Client: How does a nanobody cover a site where hydrophobic side chains lie among charges of both signs and exposed loop backbone? My target is Gp62.

Target sequence: MVYRSRMNTPSQLSPFETLCLAVSLCDSQADFARRVGVSPQAASNWIKRDRRAPIEACPFVERAVDDPRVVCETLRPDYQGWVVLRQLMLRGDESLREQKELAG

Starting nanobody: ELQLVESGGGLVQAGGSLTVSCAASGSNSGIRAMGWSRQAPGKERELVAEIMIIGVTDYADTVKGRFTISRDNAKNTLYLQMNSLKPEDTAMYYCAAKKVSRRSALYNLYWGQGTQVTVSG

Modelled complex:
Amino acid sequence: MVYRSRMNTPSQLSPFETLCLAVSLCDSQADFARRVGVSPQAASNWIKRDRRAPIEACPFVERAVDDPRVVCETLRPDYQGWVVLRQLMLRGDESLREQKELAG
Amino acid sequence: ELQLVESGGGLVQAGGSLTVSCAASGSNSGIRAMGWSRQAPGKERELVAEIMIIGVTDYADTVKGRFTISRDNAKNTLYLQMNSLKPEDTAMYYCAAKKVSRRSALYNLYWGQGTQVTVSG
């Protein structure tokens, strides 16, 4: 008989476990590769060899599966540049909105 | 609540084989990985084998080629086939499951009570 301890802090999925979760949200590993825009061989290498998604692929994986558990920050928590990247995208969106308003 | 119950442990002679099983019951939604860990007296618990929801398996170096993890989804049962057993494999074997919420990449870890495997000779 197993009981869950209330004092345990939940643990973070590893990059590999997060990648496996991402693939599981697709119809197949081949479907995952198509959605992300990579070859089946690249997706296979990520899973079997690298045990993580490459940093440059993370935004495409995030978009492809559209799930709050599978984001750049969970796919590659070791990369410290996500905060800056997110801020740059927000500034770009605001600039486009401002350009549209001025043109209107 | 998710419950894990191991069975199949016992005494076996070196070179022999044994299969241990883990029956999962209760709330099974959100399980993304299951596995086996073992703990020998005086040692830390160590991961032996793990199987991901997508079917990818991983093994400790000390058991590669001798142990096979598998899961029967219809029976909600996890197996560990242990071949070519050595006295060093003597340990309490624990089933574990990682359950992930729908909202975050955090997991809770669930353990069984264990089943004893003793390899003599």
């Amino acid at each position: 008989m197993v009981y869950r301890s209330r004092m345990n802090t939940p643990s973070q999925l590893s990059p590999f476990e997060t990648l496996c979760l991402a693939v599981s949200l697709c119809d197949s590993q081949a479907d995952f590769a198509r959605r992300v825009g990579v070859s089946p061989q690249a997706a296979s290498n990520w899973i079997k060899r690298d045990r993580r998604a490459p940093i440059e692929a993370c935004p495409f994986v995030e978009r492809a599966v559209d799930d709050p558990r599978v984001v750049c920050e969970t796919l590659r928590p070791d990369y410290q540049g996500w905060v800056v990247l997110r801020q740059l995208m927000l500034r770009g969106d605001e600039s486009l909105r401002e350009q549209k308003e001025l043109a209107g | 609540e998710l419950q894990l119950v191991e069975s199949g442990g016992g005494l076996v002679q070196a070179g022999g084989s044994l299969t241990v099983s883990c029956a999962a019951s209760g709330s099974n939604s959100g399980i993304r990985a299951m596995g086996w860990s073992r703990q020998a007296p005086g040692k830390e618990r160590e991961l032996v084998a793990e199987i991901m929801i997508i079917g990818v398996t991983d093994y400790a170096d000390t058991v590669k080629g001798r142990f096979t993890i598998s899961r029967d989804n219809a029976k909600n049962t996890l197996y560990l086939q242990m071949n070519s057993l050595k006295p060093e494999d003597t340990a309490m074997y624990y089933c574990a499951a990682k359950k992930v919420s729908r909202r975050s990449a955090l997991y809770n870890l669930y353990w069984g009570q264990g089943t004893q495997v003793t390899v003599s000779g």

Consultant: It needs to match shape, charge and hydrogen bonding together. At the start, CDR2 lies against a target helix and CDR3 follows a target loop. All structures and outcomes here are predicted, with no binding measurements behind them. Numbering is sequential along each chain, not by an antibody scheme.

Client: What does N108D in CDR3 do?

Consultant: It brings a large predicted loss. Binder Asn108 only grazes target Pro10, yet with aspartate the complex cannot be placed reliably. So faint a contact does not explain the result.

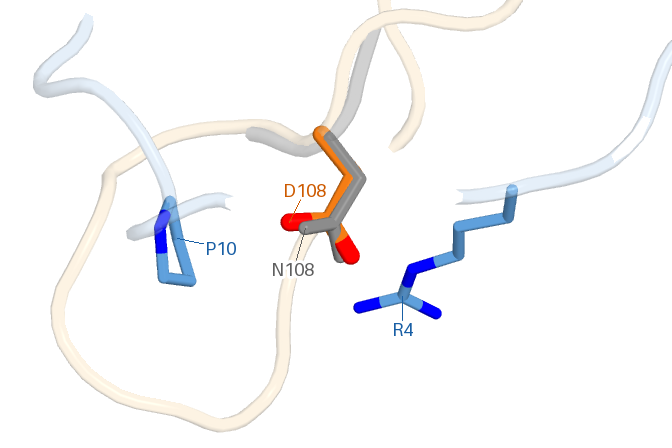
N108D overlaid on the earlier pose near target Arg4 and Pro10, with the old side chain gray, the new orange and target residues blue. Dashes in these pictures mark polar contacts in a single prediction; the text follows the consensus of the predictions, so the two can differ.

Client: And Y110Q, further along CDR3?

Consultant: That design ranks lower than the start. Binder Tyr110 has no stable target contact, and glutamine leaves the pose uncertain. The ring might support the loop's shape, but the contacts give no answer.

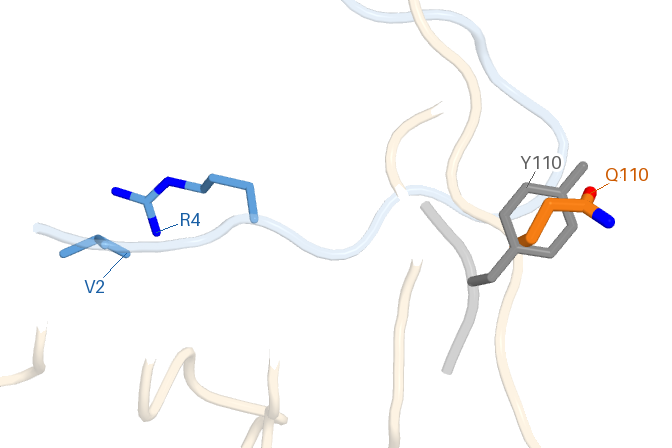
Y110Q beside target Val2 and Arg4.

Client: How does S104V in the same loop fare?

Consultant: It gives a large predicted gain and becomes the current lead. Serine and valine both just brush target Arg69. Nearby, however, binder Arg102 gains a backbone hydrogen bond to that arginine, and binder Leu106 now rests against target Ser11. Beta-branched valine may steady a useful loop conformation.

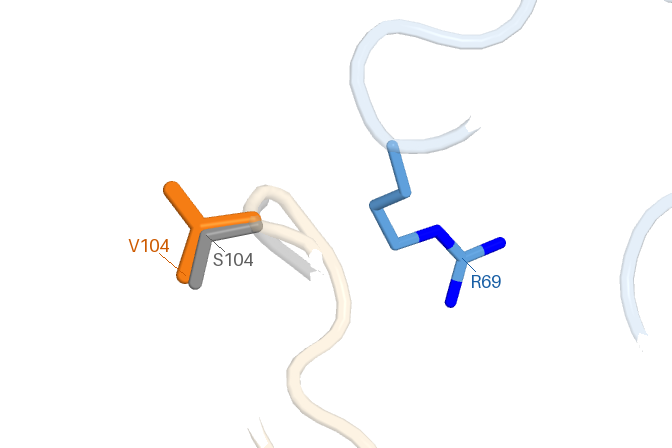
S104V beside target Arg69.

Client: What about I54L in CDR2?

Consultant: The calculation strongly disfavors it. Binder Ile54 nestles among target Cys20, Val23, Ser24 and Ile47, while leucine yields no dependable pose. The two are the same size, so the position of the branch probably matters.

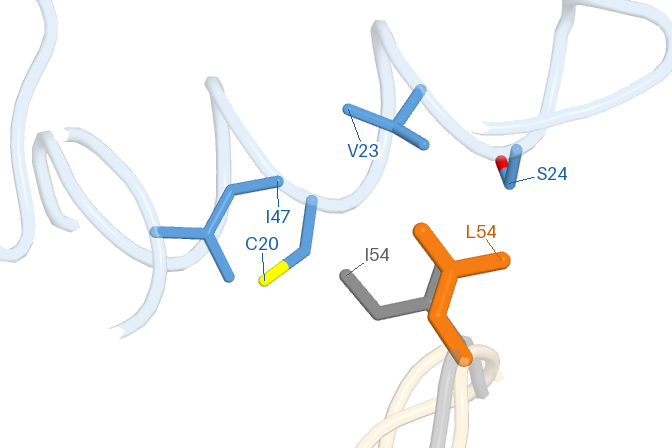
I54L on the earlier pose, with target Cys20, Val23, Ser24 and Ile47.

Client: And D58S, also in CDR2?

Consultant: It is predicted to be very damaging. Binder Asp58 forms a salt bridge with target Arg51, and with serine the docking becomes uncertain. A neutral hydroxyl presumably cannot replace that charge pair.

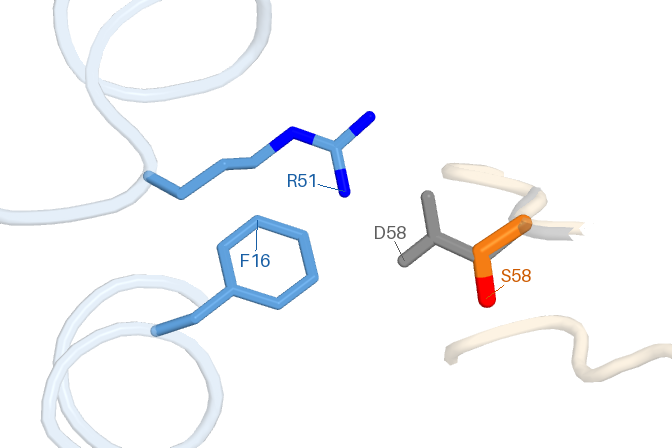
D58S on the earlier pose, with target Phe16 and Arg51.

Client: Suppose E50R in CDR2 comes with R103F and L109D in CDR3?

Consultant: That design is far inferior by the score. In the current lead, Glu50 sits near the like charge of target Glu17, Arg103 skims target Pro68 and Arg69, and Leu109 skims target Ser5. Reversing the charge at binder position 50 looks attractive, but no reliable pose emerges, and no single edit can be blamed.

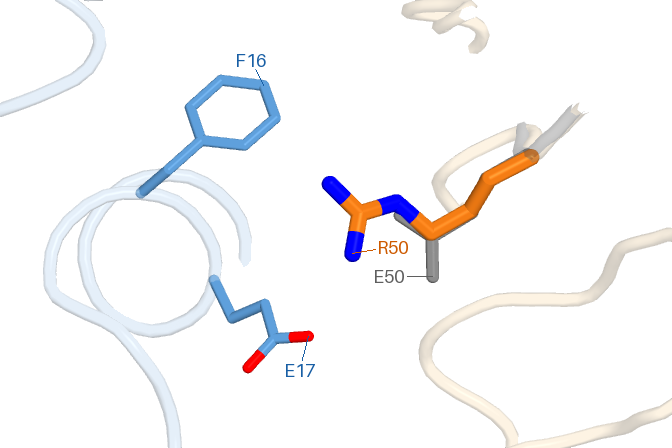
E50R on the earlier pose, with target Phe16 and Glu17.

Client: What happens with K98N in CDR3?

Consultant: It ranks far lower. Binder Lys98 makes a salt bridge with target Glu17. Asparagine is shorter and uncharged, which likely explains why the complex has no clear arrangement.

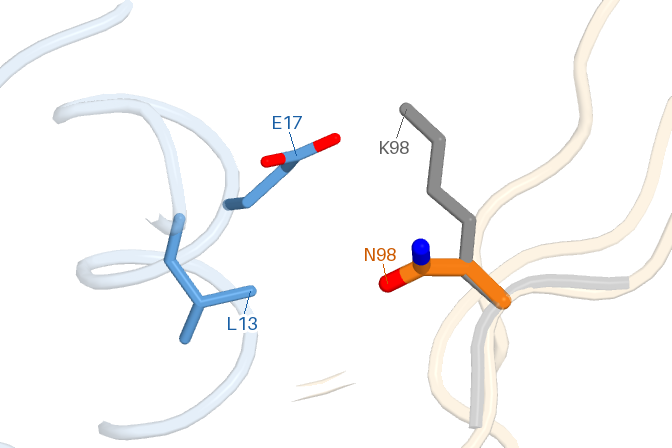
K98N on the earlier pose, with target Leu13 and Glu17.

Client: How about S101L in CDR3?

Consultant: The calculation favors it, so it joins S104V in the current lead. Leucine keeps serine's backbone hydrogen bond to target Arg69 and adds packing against target Pro10. That nonpolar contact may supply the gain.

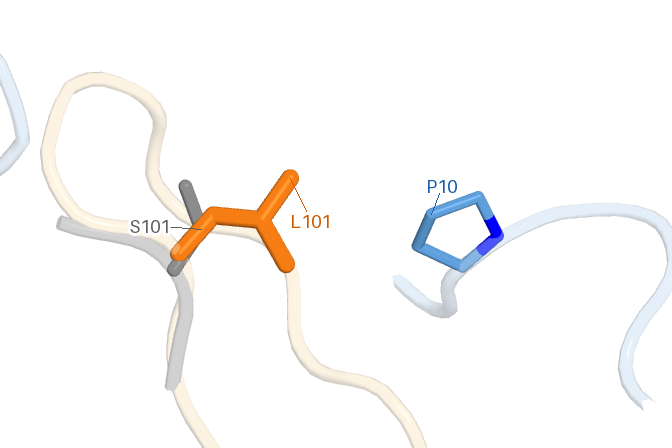
S101L beside target Pro10.

Client: And R102A next door?

Consultant: It is predicted to be tolerated, ranking about level, and is not carried forward. The backbone hydrogen bond to target Arg69 survives, and binder Arg103 settles against target Pro68. The long side chain at binder position 102 seems dispensable.

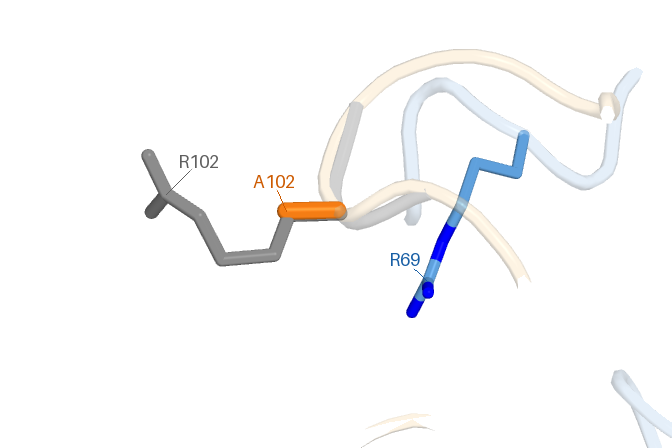
R102A beside target Arg69.

Client: What does N28T in CDR1 do?

Consultant: The ranking is essentially unchanged, and the current lead stays. Neither asparagine nor threonine makes a lasting contact with the target.

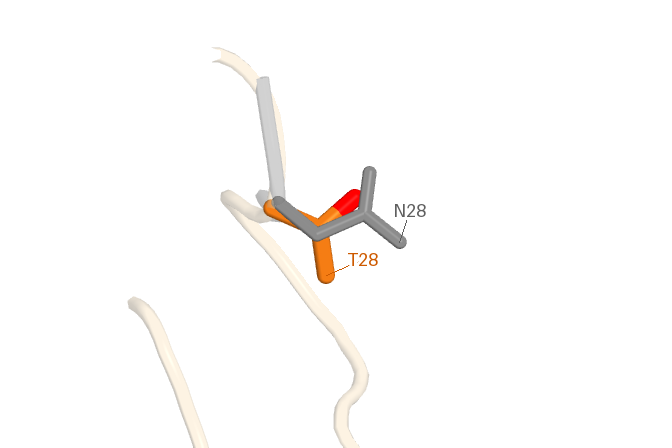
N28T, with no target residue near enough to draw.

Client: And A105F in CDR3?

Consultant: A large predicted loss follows. Binder Ala105 shares a backbone hydrogen bond with target Leu13 and tucks against target Leu13, Arg69 and Thr74. Phenylalanine gives no trustworthy pose, probably because a ring cannot fit where a methyl group sits.

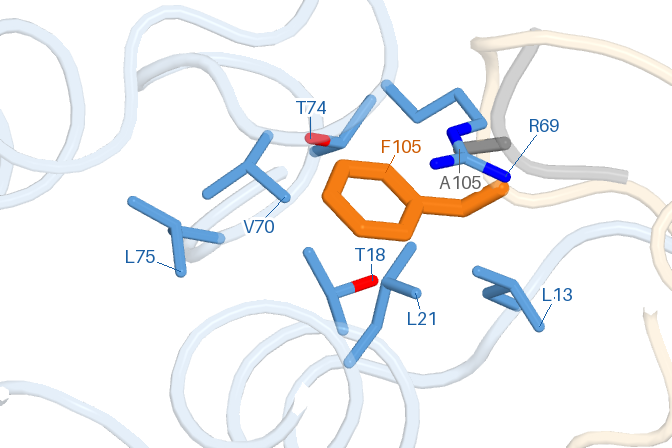
A105F on the earlier pose, with target Leu13, Arg69, Thr74 and their neighbors.

Client: How does I54F compare?

Consultant: It ranks far below the current lead. Phenylalanine still meets target Cys20, Val23 and Ser24 but loses Ile47. Taken with I54L, this suggests that the patch selects for isoleucine's shape as well as its hydrophobicity.

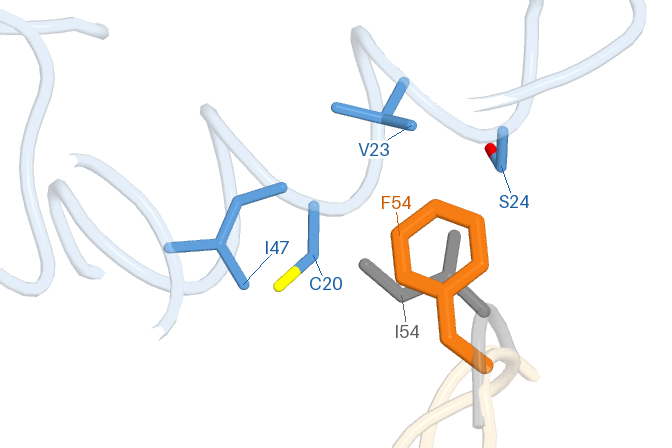
I54F with target Cys20, Val23, Ser24 and Ile47.

Client: What about R103K, A105K and Y107L together in CDR3?

Consultant: They are predicted to be severely damaging. Binder Tyr107 lies along target Ser11, Gln12 and Leu13, bonding backbone to backbone with Ser11. This design removes that ring, puts a long charged chain in binder Ala105's snug place and alters the peripheral Arg103. Its pose is unresolved, and the effects cannot be separated.

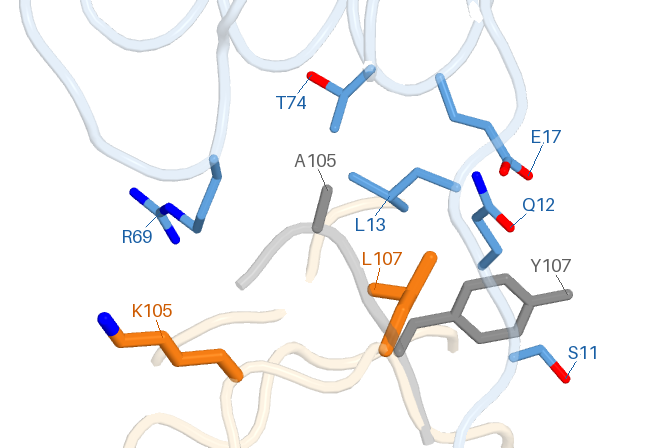
Y107L and A105K on the earlier pose, with target Ser11, Gln12, Leu13, Glu17, Arg69 and Thr74.

Client: And K98N, now with S101L present?

Consultant: Again the calculation strongly disfavors it. The salt bridge to target Glu17 loses its positive partner, and no convincing pose remains. Binder Leu101 evidently does not compensate.

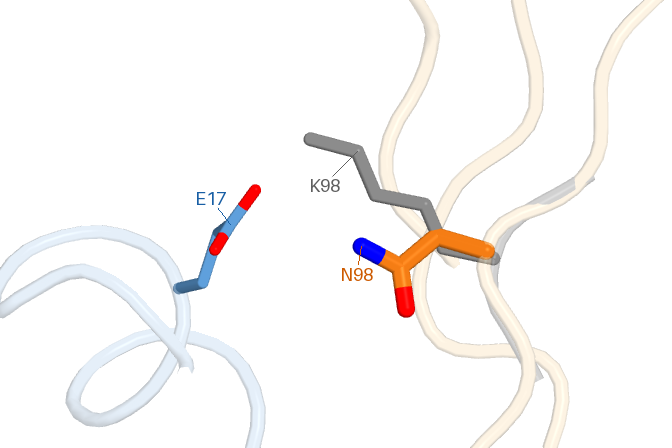
K98N on the earlier pose, with target Glu17.

Client: What does Y110D do?

Consultant: That design is far inferior by the score. Binder Tyr110 only grazes target Ser5 in the current lead, yet aspartate leaves the docking unsettled. As with glutamine, a structural role for the ring is plausible but unproven.

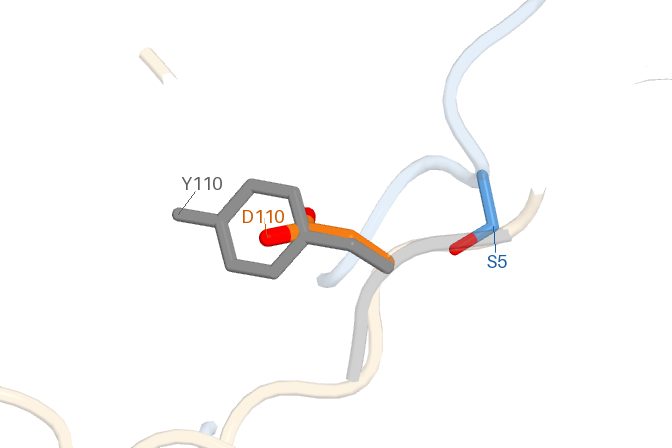
Y110D on the earlier pose, with target Ser5.

Client: How about K98R?

Consultant: It produces a large predicted loss. Arginine keeps lysine's salt bridge with target Glu17 and also packs against that residue, so the contacts do not explain the drop. Positive charge alone is apparently insufficient.

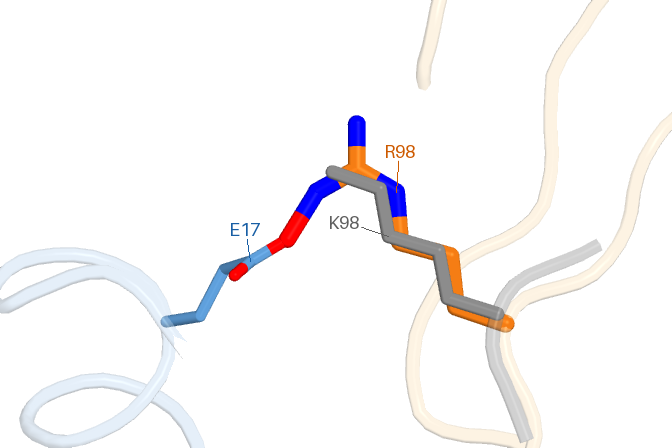
K98R beside target Glu17.

Client: And R32L in CDR1, with R102A and L109E in CDR3?

Consultant: That design ranks higher and becomes the current lead. Binder Arg32 touches target Leu21 but sits near the like charge of target Arg69. Leucine removes that pairing and lies against target Glu17, Cys20 and Leu21. Binder Ala102 keeps its backbone bond, while Glu109 gives up leucine's contact with target Met7. R32L is a plausible contributor, since R102A alone is neutral, but nothing separates it from L109E.

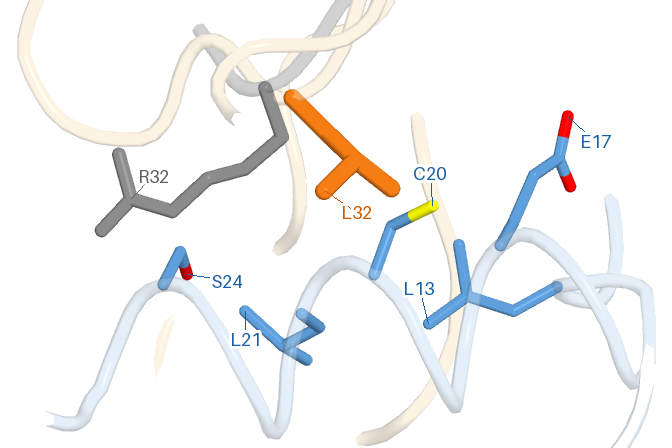
R32L with target Leu13, Glu17, Cys20, Leu21 and Ser24.

Client: Which design is best overall?

Consultant: That one, carrying R32L, S101L, R102A, S104V and L109E. It ranks far above the start, with a confidently predicted interface.

Final sequence: ELQLVESGGGLVQAGGSLTVSCAASGSNSGILAMGWSRQAPGKERELVAEIMIIGVTDYADTVKGRFTISRDNAKNTLYLQMNSLKPEDTAMYYCAAKKVLARVALYNEYWGQGTQVTVSG

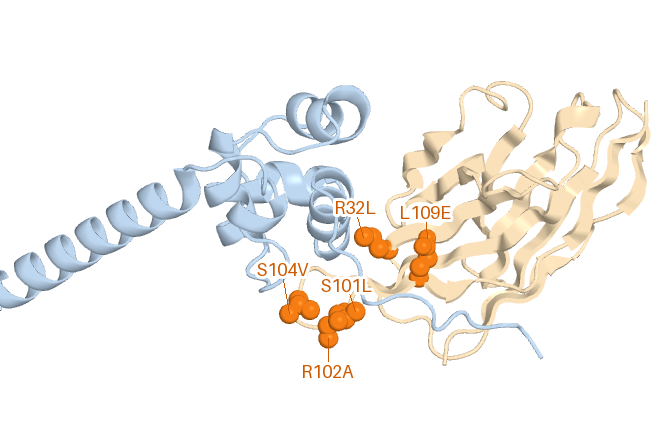
The final complex, target pale blue and binder pale orange, with side chains that differ from the start as orange spheres.

Client: So what does this target want from a binder?

Consultant: The predictions favor nonpolar cover for the target helix around Cys20, supplied by binder Leu32, Met52, Ile54 and Val56, with isoleucine preferred at 54. They also favor two salt bridges: binder Asp58 to target Arg51, and binder Lys98 to target Glu17.

In CDR3, they favor a small Ala105 and, less certainly, an aromatic Tyr107, whose backbones pair with target Leu13 and Ser11. Binder Leu101 and Val104 both outrank serine, and positions 101 and 102 hold target Arg69 through backbone bonds.

They disfavor bulk at binder position 105, neutralizing either salt bridge, and even the conservative I54L and K98R. Aspartate at 108 and replacements for Tyr110 also rank poorly, so a residue with little target contact is not necessarily free to change.